The target is an MmcQ/YjbR family DNA-binding protein from Opitutaceae.

Target sequence (residues cited without a prefix): MAATLTLVRRLALALPEVTERLCHGTPTFYVRKKLMLRMWEDGETLVCKLPMELRDTLIDEAPDVFSTTDHYRDYPTVLINLNAVSPSVLATRITAAWREVAPAKLVAQHPTLST

Starting antibody Fv (heavy chain H: and light chain L:, each numbered sequentially): VH: QVQLQQSGPGLVKPSGTLSLTCAVSGASGSIVLEYSWVRQSPGRGLEWIGGILRVGKTFYSPSLKSRVTMSVDQPKNQFSLHLTSVTAADTAVYYCARVDLEGEYWGQGTLVTVSS VL: DIQLTQSPSSLSVSVGDRVTITCRASQASVTVDAWYQQKPGKAPKLLLYAADKLQSGVPSRFSGSGSGTDFTLTISSLQPEDFATYYCQHYSSVTFFGGGTKVEIK

Predicted structure:
């Protein structure tokens, strides 16, 4: 299965208390009311929350998959190229975004999702 | 090979409960995204009934939500559909489906007839 | 109301014809995420996902296009095994199918 918006939906909506709505015309995913993922208008780039300190490591190790821009420089996000990312890496990043953004109590209720 | 084997009665009386089970075999190591049920009345289109996602999160068709429940028996690698208060309008072929990171798999279908 | 409007409901065509089936989403938040083929007595078969990507093993004569609210499935040269009913699908927290398009021999 290739990494597409459909796969993003399947991975994200399966996570506890994740919902989807449009934000500025593109699909955007929230845990409760906090943004964790946002699609770009091209349908091929996913904005994904993560710890700021991890971003440079991911970009260094896989620059064809992970990137950022000046707009996102001060936000704890990485851009994921859906045309280049494997489904398993995408699943890992989306679960980690949920873990980063979700309230600690909610994360603690689902220990199988912590890694 | 991932295979989905459906079981359950093919005849249900009006006002009764439709109960079907789908057994999954040959699935190893893949992350399950969804288990779902879809039905099709004779000569009609496909109707999504609902799905169970990771950690047991469920979504049901709004038109069936008051009468439907789904469950997963993880030790048996099975998932089930229960539809209550059935009428002749619930006569259909019922399909189970599984989506994981490797693909999408369907059962062969079970015709369930609601008749007195 | 959120819906997928599929047209036409049926087609009478010949082998070798170019077939186009449309699926219109009621609003921009509703996407066509898959196209399915179904033959009588069989489970639906995934043909295309993400509107335009071929599932493994699907012949290249099948193609999809569209964005926003207007989506199409095209069969460039119909083969005898392509007589079937075709469904578009939206996948989200509420999943639903278009009404179907039956492709029959003329």
């Amino acid at each position: 299965m290739a990494a597409t918006l459909t796969l993003v939906r399947r991975l994200a909506l399966a996570l506890p208390e994740v919902t989807e709505r449009l934000c500025h015309g593109t699909p955007t995913f929230y845990v409760r009311k906090k943004l964790m993922l946002r699609m770009w208008e091209d349908g091929e780039t996913l904005v994904c929350k993560l710890p700021m300190e991890l971003r440079d490591t991911l970009i260094d190790e896989a620059p064809d998959v992970f990137s950022t821009t000046d707009h996102y420089r001060d936000y704890p996000t990485v851009l994921i190229n859906l045309n280049a990312v494997s489904p398993s890496v995408l699943a890992t990043r989306i679960t980690a975004a949920w873990r980063e953004v979700a309230p600690a109590k909610l994360v603690a209720q689902h220990p199988t999702l912590s890694t | 090979q991932v295979q989905l084997q459906q079981s359950g009665p093919g005849l249900v009386k009006p006002s009764g409960t439709l109960s079907l089970t789908c057994a999954v075999s040959g699935a190893s190591g893949s992350i399950v995204l969804e288990y779902s049920w879809v039905r099709q009345s004779p000569g009609r289109g496909l109707e999504w009934i609902g799905g169970i996602l990771r950690v047991g999160k469920t979504f049901y068709s709004p038109s069936l939500k008051s009468r439907v429940t789904m469950s997963v028996d993880q030790p048996k690698n099975q998932f089930s559909l229960h539809l209550t208060s059935v009428t002749a309008a619930d006569t259909a072929v019922y399909y189970c489906a599984r989506v994981d990171l490797e693909g999408e798999y369907w059962g062969q279908g079970t015709l369930v007839t609601v008749s007195s | 109301d959120i819906q997928l409007t599929q047209s036409p409901s049926s087609l009478s065509v010949s082998v070798g014809d170019r077939v186009t089936i449309t699926c219109r989403a009621s609003q921009a938040s509703v996407t066509v995420d898959a196209w399915y083929q179904q033959k009588p007595g069989k489970a639906p078969k995934l043909l295309l996902y993400a509107a335009d990507k071929l599932q493994s093993g699907v012949p290249s004569r099948f193609s999809g296009s569209g964005s926003g609210t207007d989506f199409t499935l095209t069969i460039s040269s119909l083969q005898p095994e392509d007589f079937a009913t075709y469904y578009c699908q939206h996948y989200s927290s509420v999943t639903f199918f278009g009404g179907g398009t039956k492709v029959e021999i003329k």

All structures and binding outcomes described here are computational predictions, not measurements.

## Round 1: H:F59W and L:Y91V

For binding to the target, the combination of H:F59W and L:Y91V is predicted to be harmful. In CDR-L3, H:Phe59's partner mutation replaces L:Tyr91, which lies against the helical Arg9 and Arg10, with a valine that scarcely reaches either. In CDR-H2, H:Trp59 meets Leu13 more fully than phenylalanine does, but H:Leu53 and H:Lys57 lose their contact with that residue. Either change could be responsible, and neither is kept.

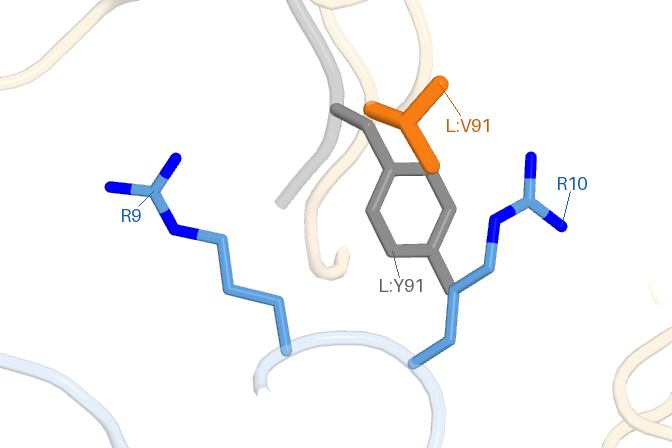
L:Y91V beside Arg9 and Arg10, with the old side chain in gray, the new one in orange and target residues in blue. Dashes in these pictures mark polar contacts in a single prediction; a bond that most other predictions lack is treated as absent in the text.

## Round 2: H:K57W and H:V99W

The variant with H:K57W and H:V99W shows greatly reduced predicted binding. In the baseline, H:Lys57 of CDR-H2 hydrogen bonds to the backbone of Leu13, Leu15 and Val18, while H:Val99 of CDR-H3 rests on Arg10. The variant cannot be placed reliably on the target. Tryptophan cannot reproduce the bonding of a lysine amine and may be too bulky at either site, but the two effects cannot be separated.

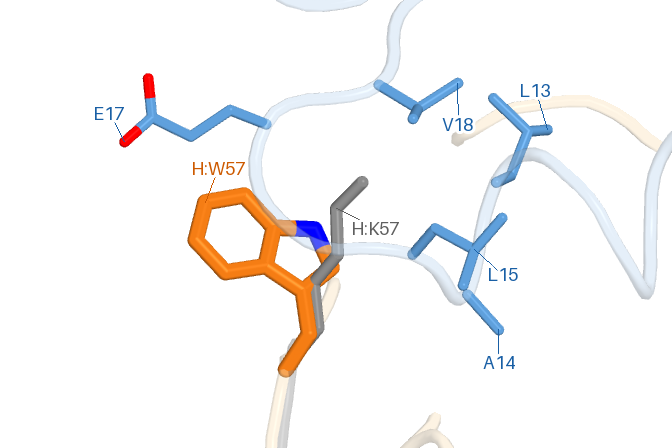
H:K57W, laid onto the earlier design's pose, with Leu13, Ala14, Leu15, Glu17 and Val18.

## Round 3: L:S29A

With L:S29A installed, the antibody is expected to be a roughly equivalent binder. L:Ser29 of CDR-L1 sits against Leu22 on a target strand, whereas alanine only grazes Leu22 and Arg9. The serine hydroxyl appears to contribute little, and the baseline stands.

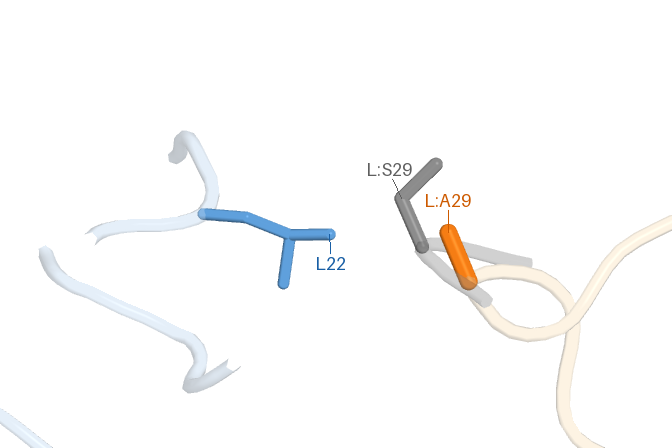
L:S29A next to Leu22.

## Round 4: H:L101F

For binding to the target, H:L101F is predicted to be beneficial. H:Leu101 in CDR-H3 only brushes Met1, Leu7, Pro87 and Ser88. Phenylalanine settles against Pro87, and H:Leu33 gains contact with Met1. The larger, flat ring probably fills this mostly nonpolar patch better, and aromatic rings often pack well on proline. This variant becomes the baseline.

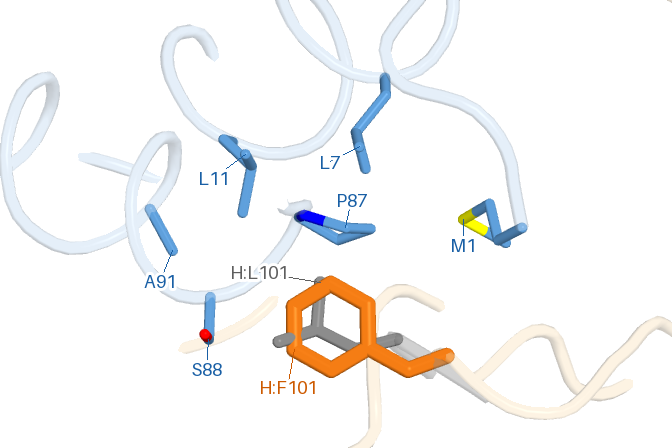
H:L101F among Met1, Leu7, Leu11, Pro87, Ser88 and Ala91.

## Round 5: L:Y91F

The L:Y91F variant shows reduced binding in the prediction. Phenylalanine still lies along Arg9 and Arg10, but the hydrogen bond from the backbone of L:Tyr91 to Arg9 disappears. New contacts of H:Phe101 with Ser88 and L:Asp33 with Thr6 do not compensate. Because the lost bond involves the main chain, the hydroxyl may act indirectly, by positioning the residue. Tyrosine is retained.

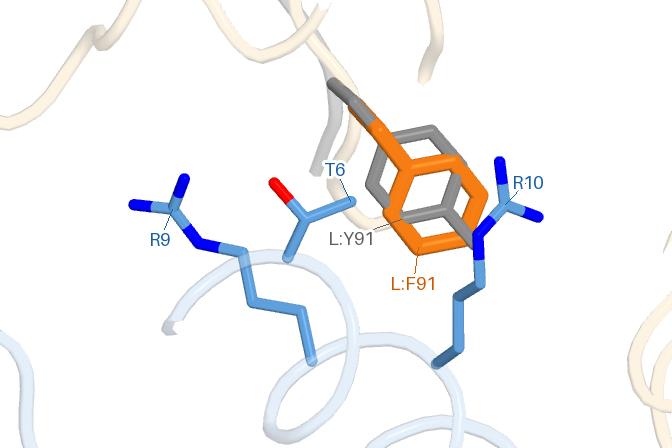
L:Y91F with Thr6, Arg9 and Arg10.

## Round 6: L:S29I

With L:S29I installed, the antibody is expected to be an inferior binder. Isoleucine might seem a natural partner for Leu22, yet it loses the serine's contact there and only skims Arg9. L:Val30 picks up Leu5 and Pro27, and L:Asp33 bonds to Thr6, suggesting that the loop shifts. Since alanine is tolerated, the bulk of the branched side chain is the likely problem.

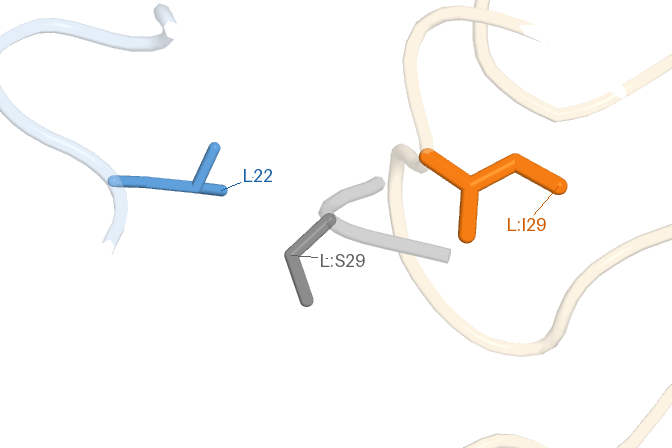
L:S29I next to Leu22.

## Round 7: L:T31D and L:S93G

For binding to the target, L:T31D together with L:S93G is predicted to be highly beneficial. L:Thr31 in CDR-L1 makes only marginal contact with Arg9 in the baseline, whereas aspartate forms a salt bridge with it. Position L:93 in CDR-L3 remains at the fringe of Leu13 as either serine or glycine. Elsewhere, H:Leu33 gains Leu11 and H:Phe59 loses Leu13.

Charge pairing is the most evident explanation, although glycine could help by changing the conformations open to its loop. Neither mutation is tested alone, and both enter the baseline.

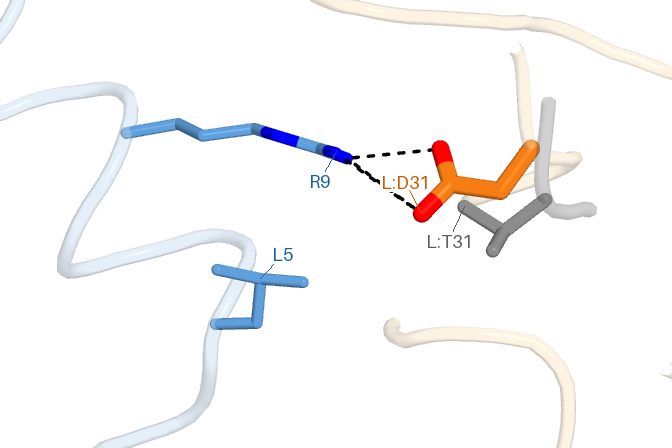
L:T31D with Leu5 and Arg9.

## Round 8: L:A28Y

The L:A28Y variant shows essentially unchanged predicted binding. Tyrosine at this CDR-L1 position rests on Leu22, which alanine hardly reaches. Extra contact with this part of the target seems to be worth little, and the mutation is not adopted.

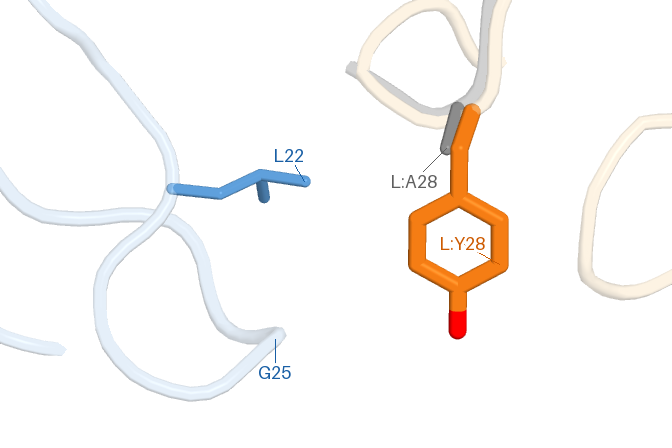
L:A28Y near Leu22 and Gly25.

## Round 9: H:T58E

With H:T58E installed, the antibody is expected to bind about as well as the baseline. Although this CDR-H2 position adjoins H:Lys57, neither threonine nor glutamate makes lasting contact with the target. The added charge has no apparent partner there, and threonine stays.

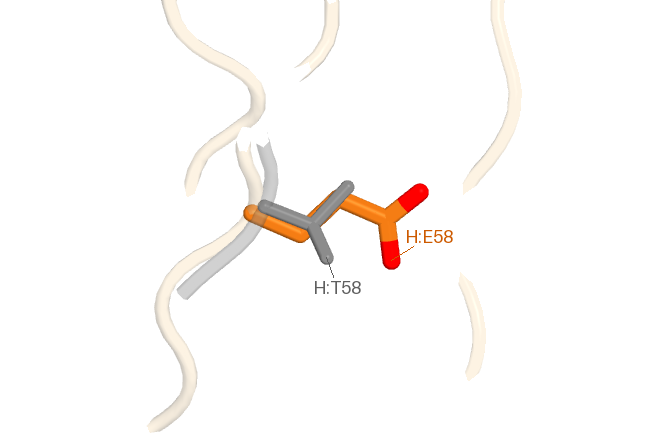
H:T58E, with no target residue close enough to be drawn.

## Round 10: H:V99N and L:Y49A

For binding to the target, pairing H:V99N with L:Y49A is predicted to be harmful. Asparagine keeps the valine's contact with Arg10 but adds no hydrogen bond to offset its polarity. In the light-chain framework, alanine gives up the light touch of L:Tyr49 on Ala2 and Thr4. The modest contact changes do not identify which mutation is costly, and both are dropped.

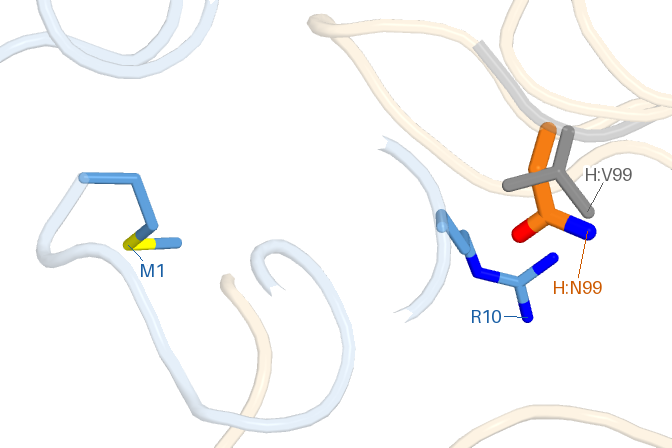
H:V99N with Met1 and Arg10.

## Round 11: H:F101N

The H:F101N variant shows sharply reduced predicted binding. In the current baseline, H:Phe101 lies against Leu11 and Pro87 and shares a main-chain hydrogen bond with Met1. Asparagine preserves that bond but loses both nonpolar contacts, and new contacts of H:Arg54 with Ala14 and H:Val55 with Pro16 do not rescue it. As in round 4, the value of this position appears to lie in a large hydrophobic side chain.

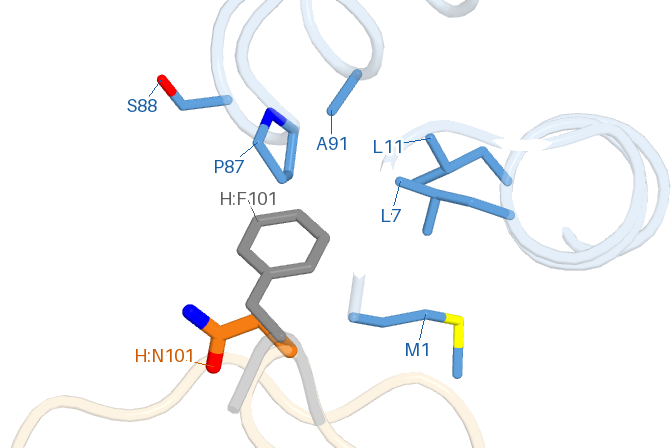
H:F101N among Met1, Leu7, Leu11, Pro87, Ser88 and Ala91.

## Round 12: H:L53T

With H:L53T installed, the antibody is expected to be a weaker binder. Threonine keeps the contact that H:Leu53 of CDR-H2 makes with Ala14 and adds a hydrogen bond to its backbone. However, H:Lys57 loses Ala14, H:Phe101 exchanges Pro87 for Ala91, and H:Phe59 gains Leu13. The new bond seems not to repay the smaller nonpolar surface and the rearranged packing, so leucine remains.

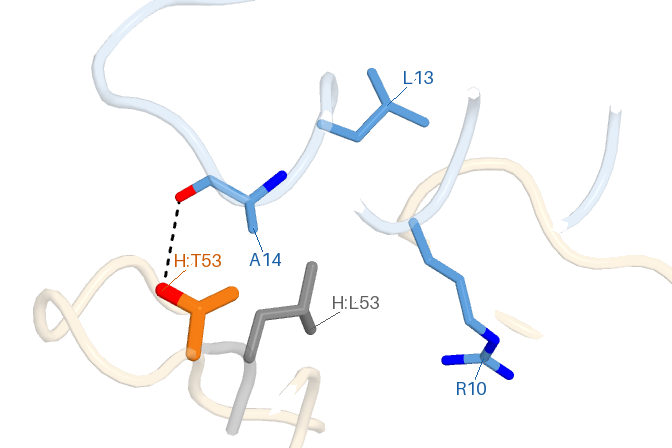
H:L53T with Arg10, Leu13 and Ala14.

## Round 13: L:D33T

For binding to the target, L:D33T is predicted to be inconsequential. L:Asp33 in CDR-L1 forms a salt bridge with Arg9 in the starting design, but in this baseline it only grazes Thr6 and Arg9, as does threonine. Its charge may be dispensable now that L:Asp31 engages the arginine. The baseline is unchanged.

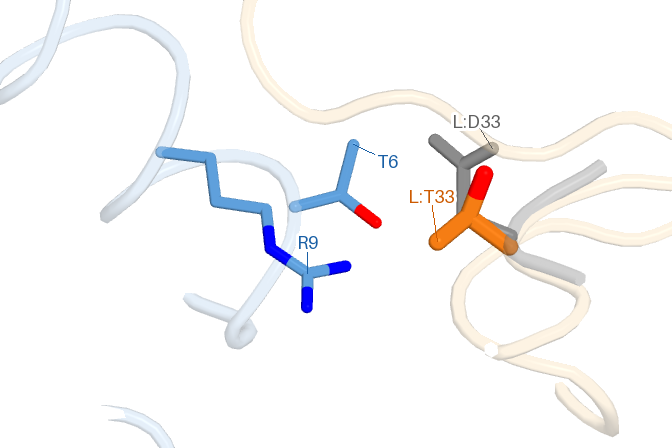
L:D33T beside Thr6 and Arg9.

## Round 14: H:L33P and H:F59T

The variant with H:L33P and H:F59T shows severely reduced predicted binding. H:Leu33 of CDR-H1 normally nestles among Met1, Leu7, Arg10 and Leu11, while H:Phe59 has only slight contact with Leu13. No dependable bound arrangement emerges for the variant. Proline would remove central packing and could distort the loop, making it the likelier cause, though a contribution from H:F59T cannot be excluded.

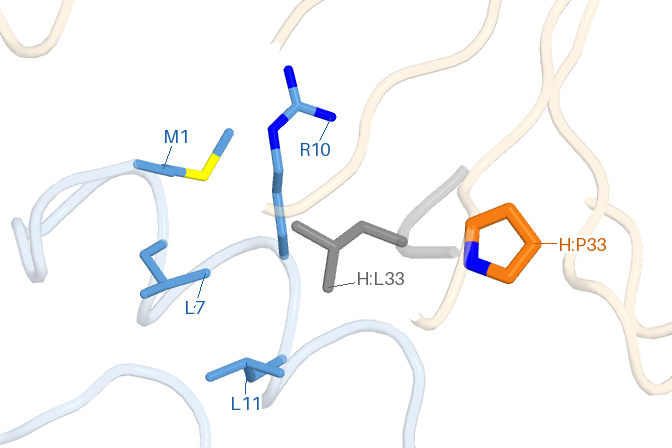
H:L33P, laid onto the earlier design's pose, with Met1, Leu7, Arg10 and Leu11.

## Round 15: H:V99Q and H:F101L

With H:V99Q and H:F101L installed, the antibody is expected to be an inferior binder. Glutamine stays against Arg10 and adds a hydrogen bond to it. Leucine retains Pro87 but loses the phenylalanine's contact with Leu11 and its main-chain bond to Met1. Elsewhere, H:Val55 gains Pro16, the backbone of L:Ala50 bonds to Thr6, and H:Lys57 loses Leu13. Reversing the gain of round 4 could explain the decline, leaving the effect of glutamine unresolved.

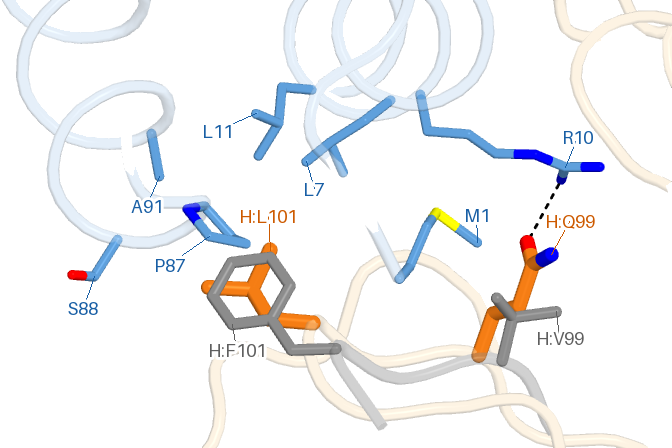
H:F101L and H:V99Q with Met1, Leu7, Arg10, Leu11, Pro87, Ser88 and Ala91.

## Round 16: H:V55F

For binding to the target, H:V55F is predicted to be beneficial. H:Val55 in CDR-H2 contacts Leu113, in a loop near the target's C-terminus. Phenylalanine keeps this contact and also reaches Ala14 and Leu15. The ring probably covers a nonpolar surface too broad for valine, and the mutation is carried forward.

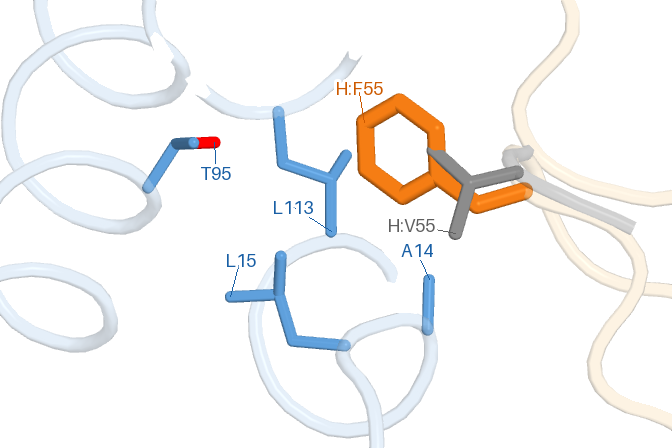
H:V55F with Ala14, Leu15, Thr95 and Leu113.

## The resulting design

The best design carries H:V55F, H:L101F, L:T31D and L:S93G. It is predicted to bind far better than the starting antibody, and its interface is modelled with confidence.

Final sequences: VH: QVQLQQSGPGLVKPSGTLSLTCAVSGASGSIVLEYSWVRQSPGRGLEWIGGILRFGKTFYSPSLKSRVTMSVDQPKNQFSLHLTSVTAADTAVYYCARVDFEGEYWGQGTLVTVSS VL: DIQLTQSPSSLSVSVGDRVTITCRASQASVDVDAWYQQKPGKAPKLLLYAADKLQSGVPSRFSGSGSGTDFTLTISSLQPEDFATYYCQHYSGVTFFGGGTKVEIK

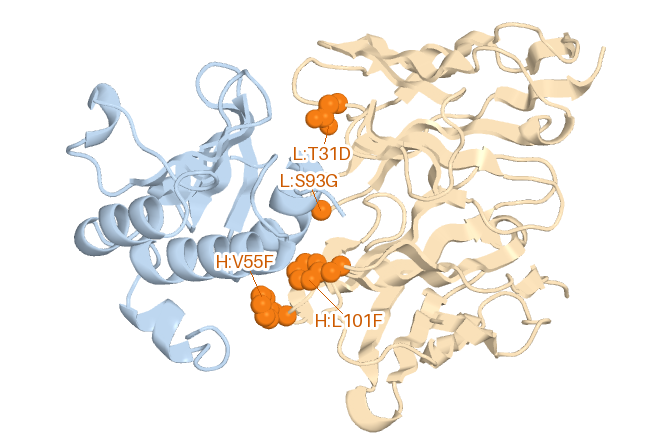
The final complex, with the target in pale blue, the binder in pale orange and side chains that differ from the start as orange spheres.

The predictions favor a binder that engages the target's N-terminal helix and covers the nonpolar patches beside it. Phenylalanine suits both H:101, against Leu7, Leu11, Pro87 and Ser88, and H:55, against Ala14, Leu15 and Leu113. The helix's arginines are met by acidic residues, Arg9 by L:Asp31 and Arg10 by H:Glu34, although the former is introduced only alongside L:Gly93 and the latter is never varied. Tyrosine is preferred at L:91 and leucine at H:53. H:Leu33, H:Val99 and the backbone-binding H:Lys57 are best preserved, with the caveat that each is altered only in double mutants.

The predictions disfavor a small polar residue at H:101 or H:53, a bulky branched one at L:29, and the pairs that bring tryptophan or proline into the center of the interface. The substitutions tried at L:28, L:33 and H:58 make little difference. An added hydrogen bond or contact is no assurance of better predicted binding, especially when existing nonpolar packing is lost along the way.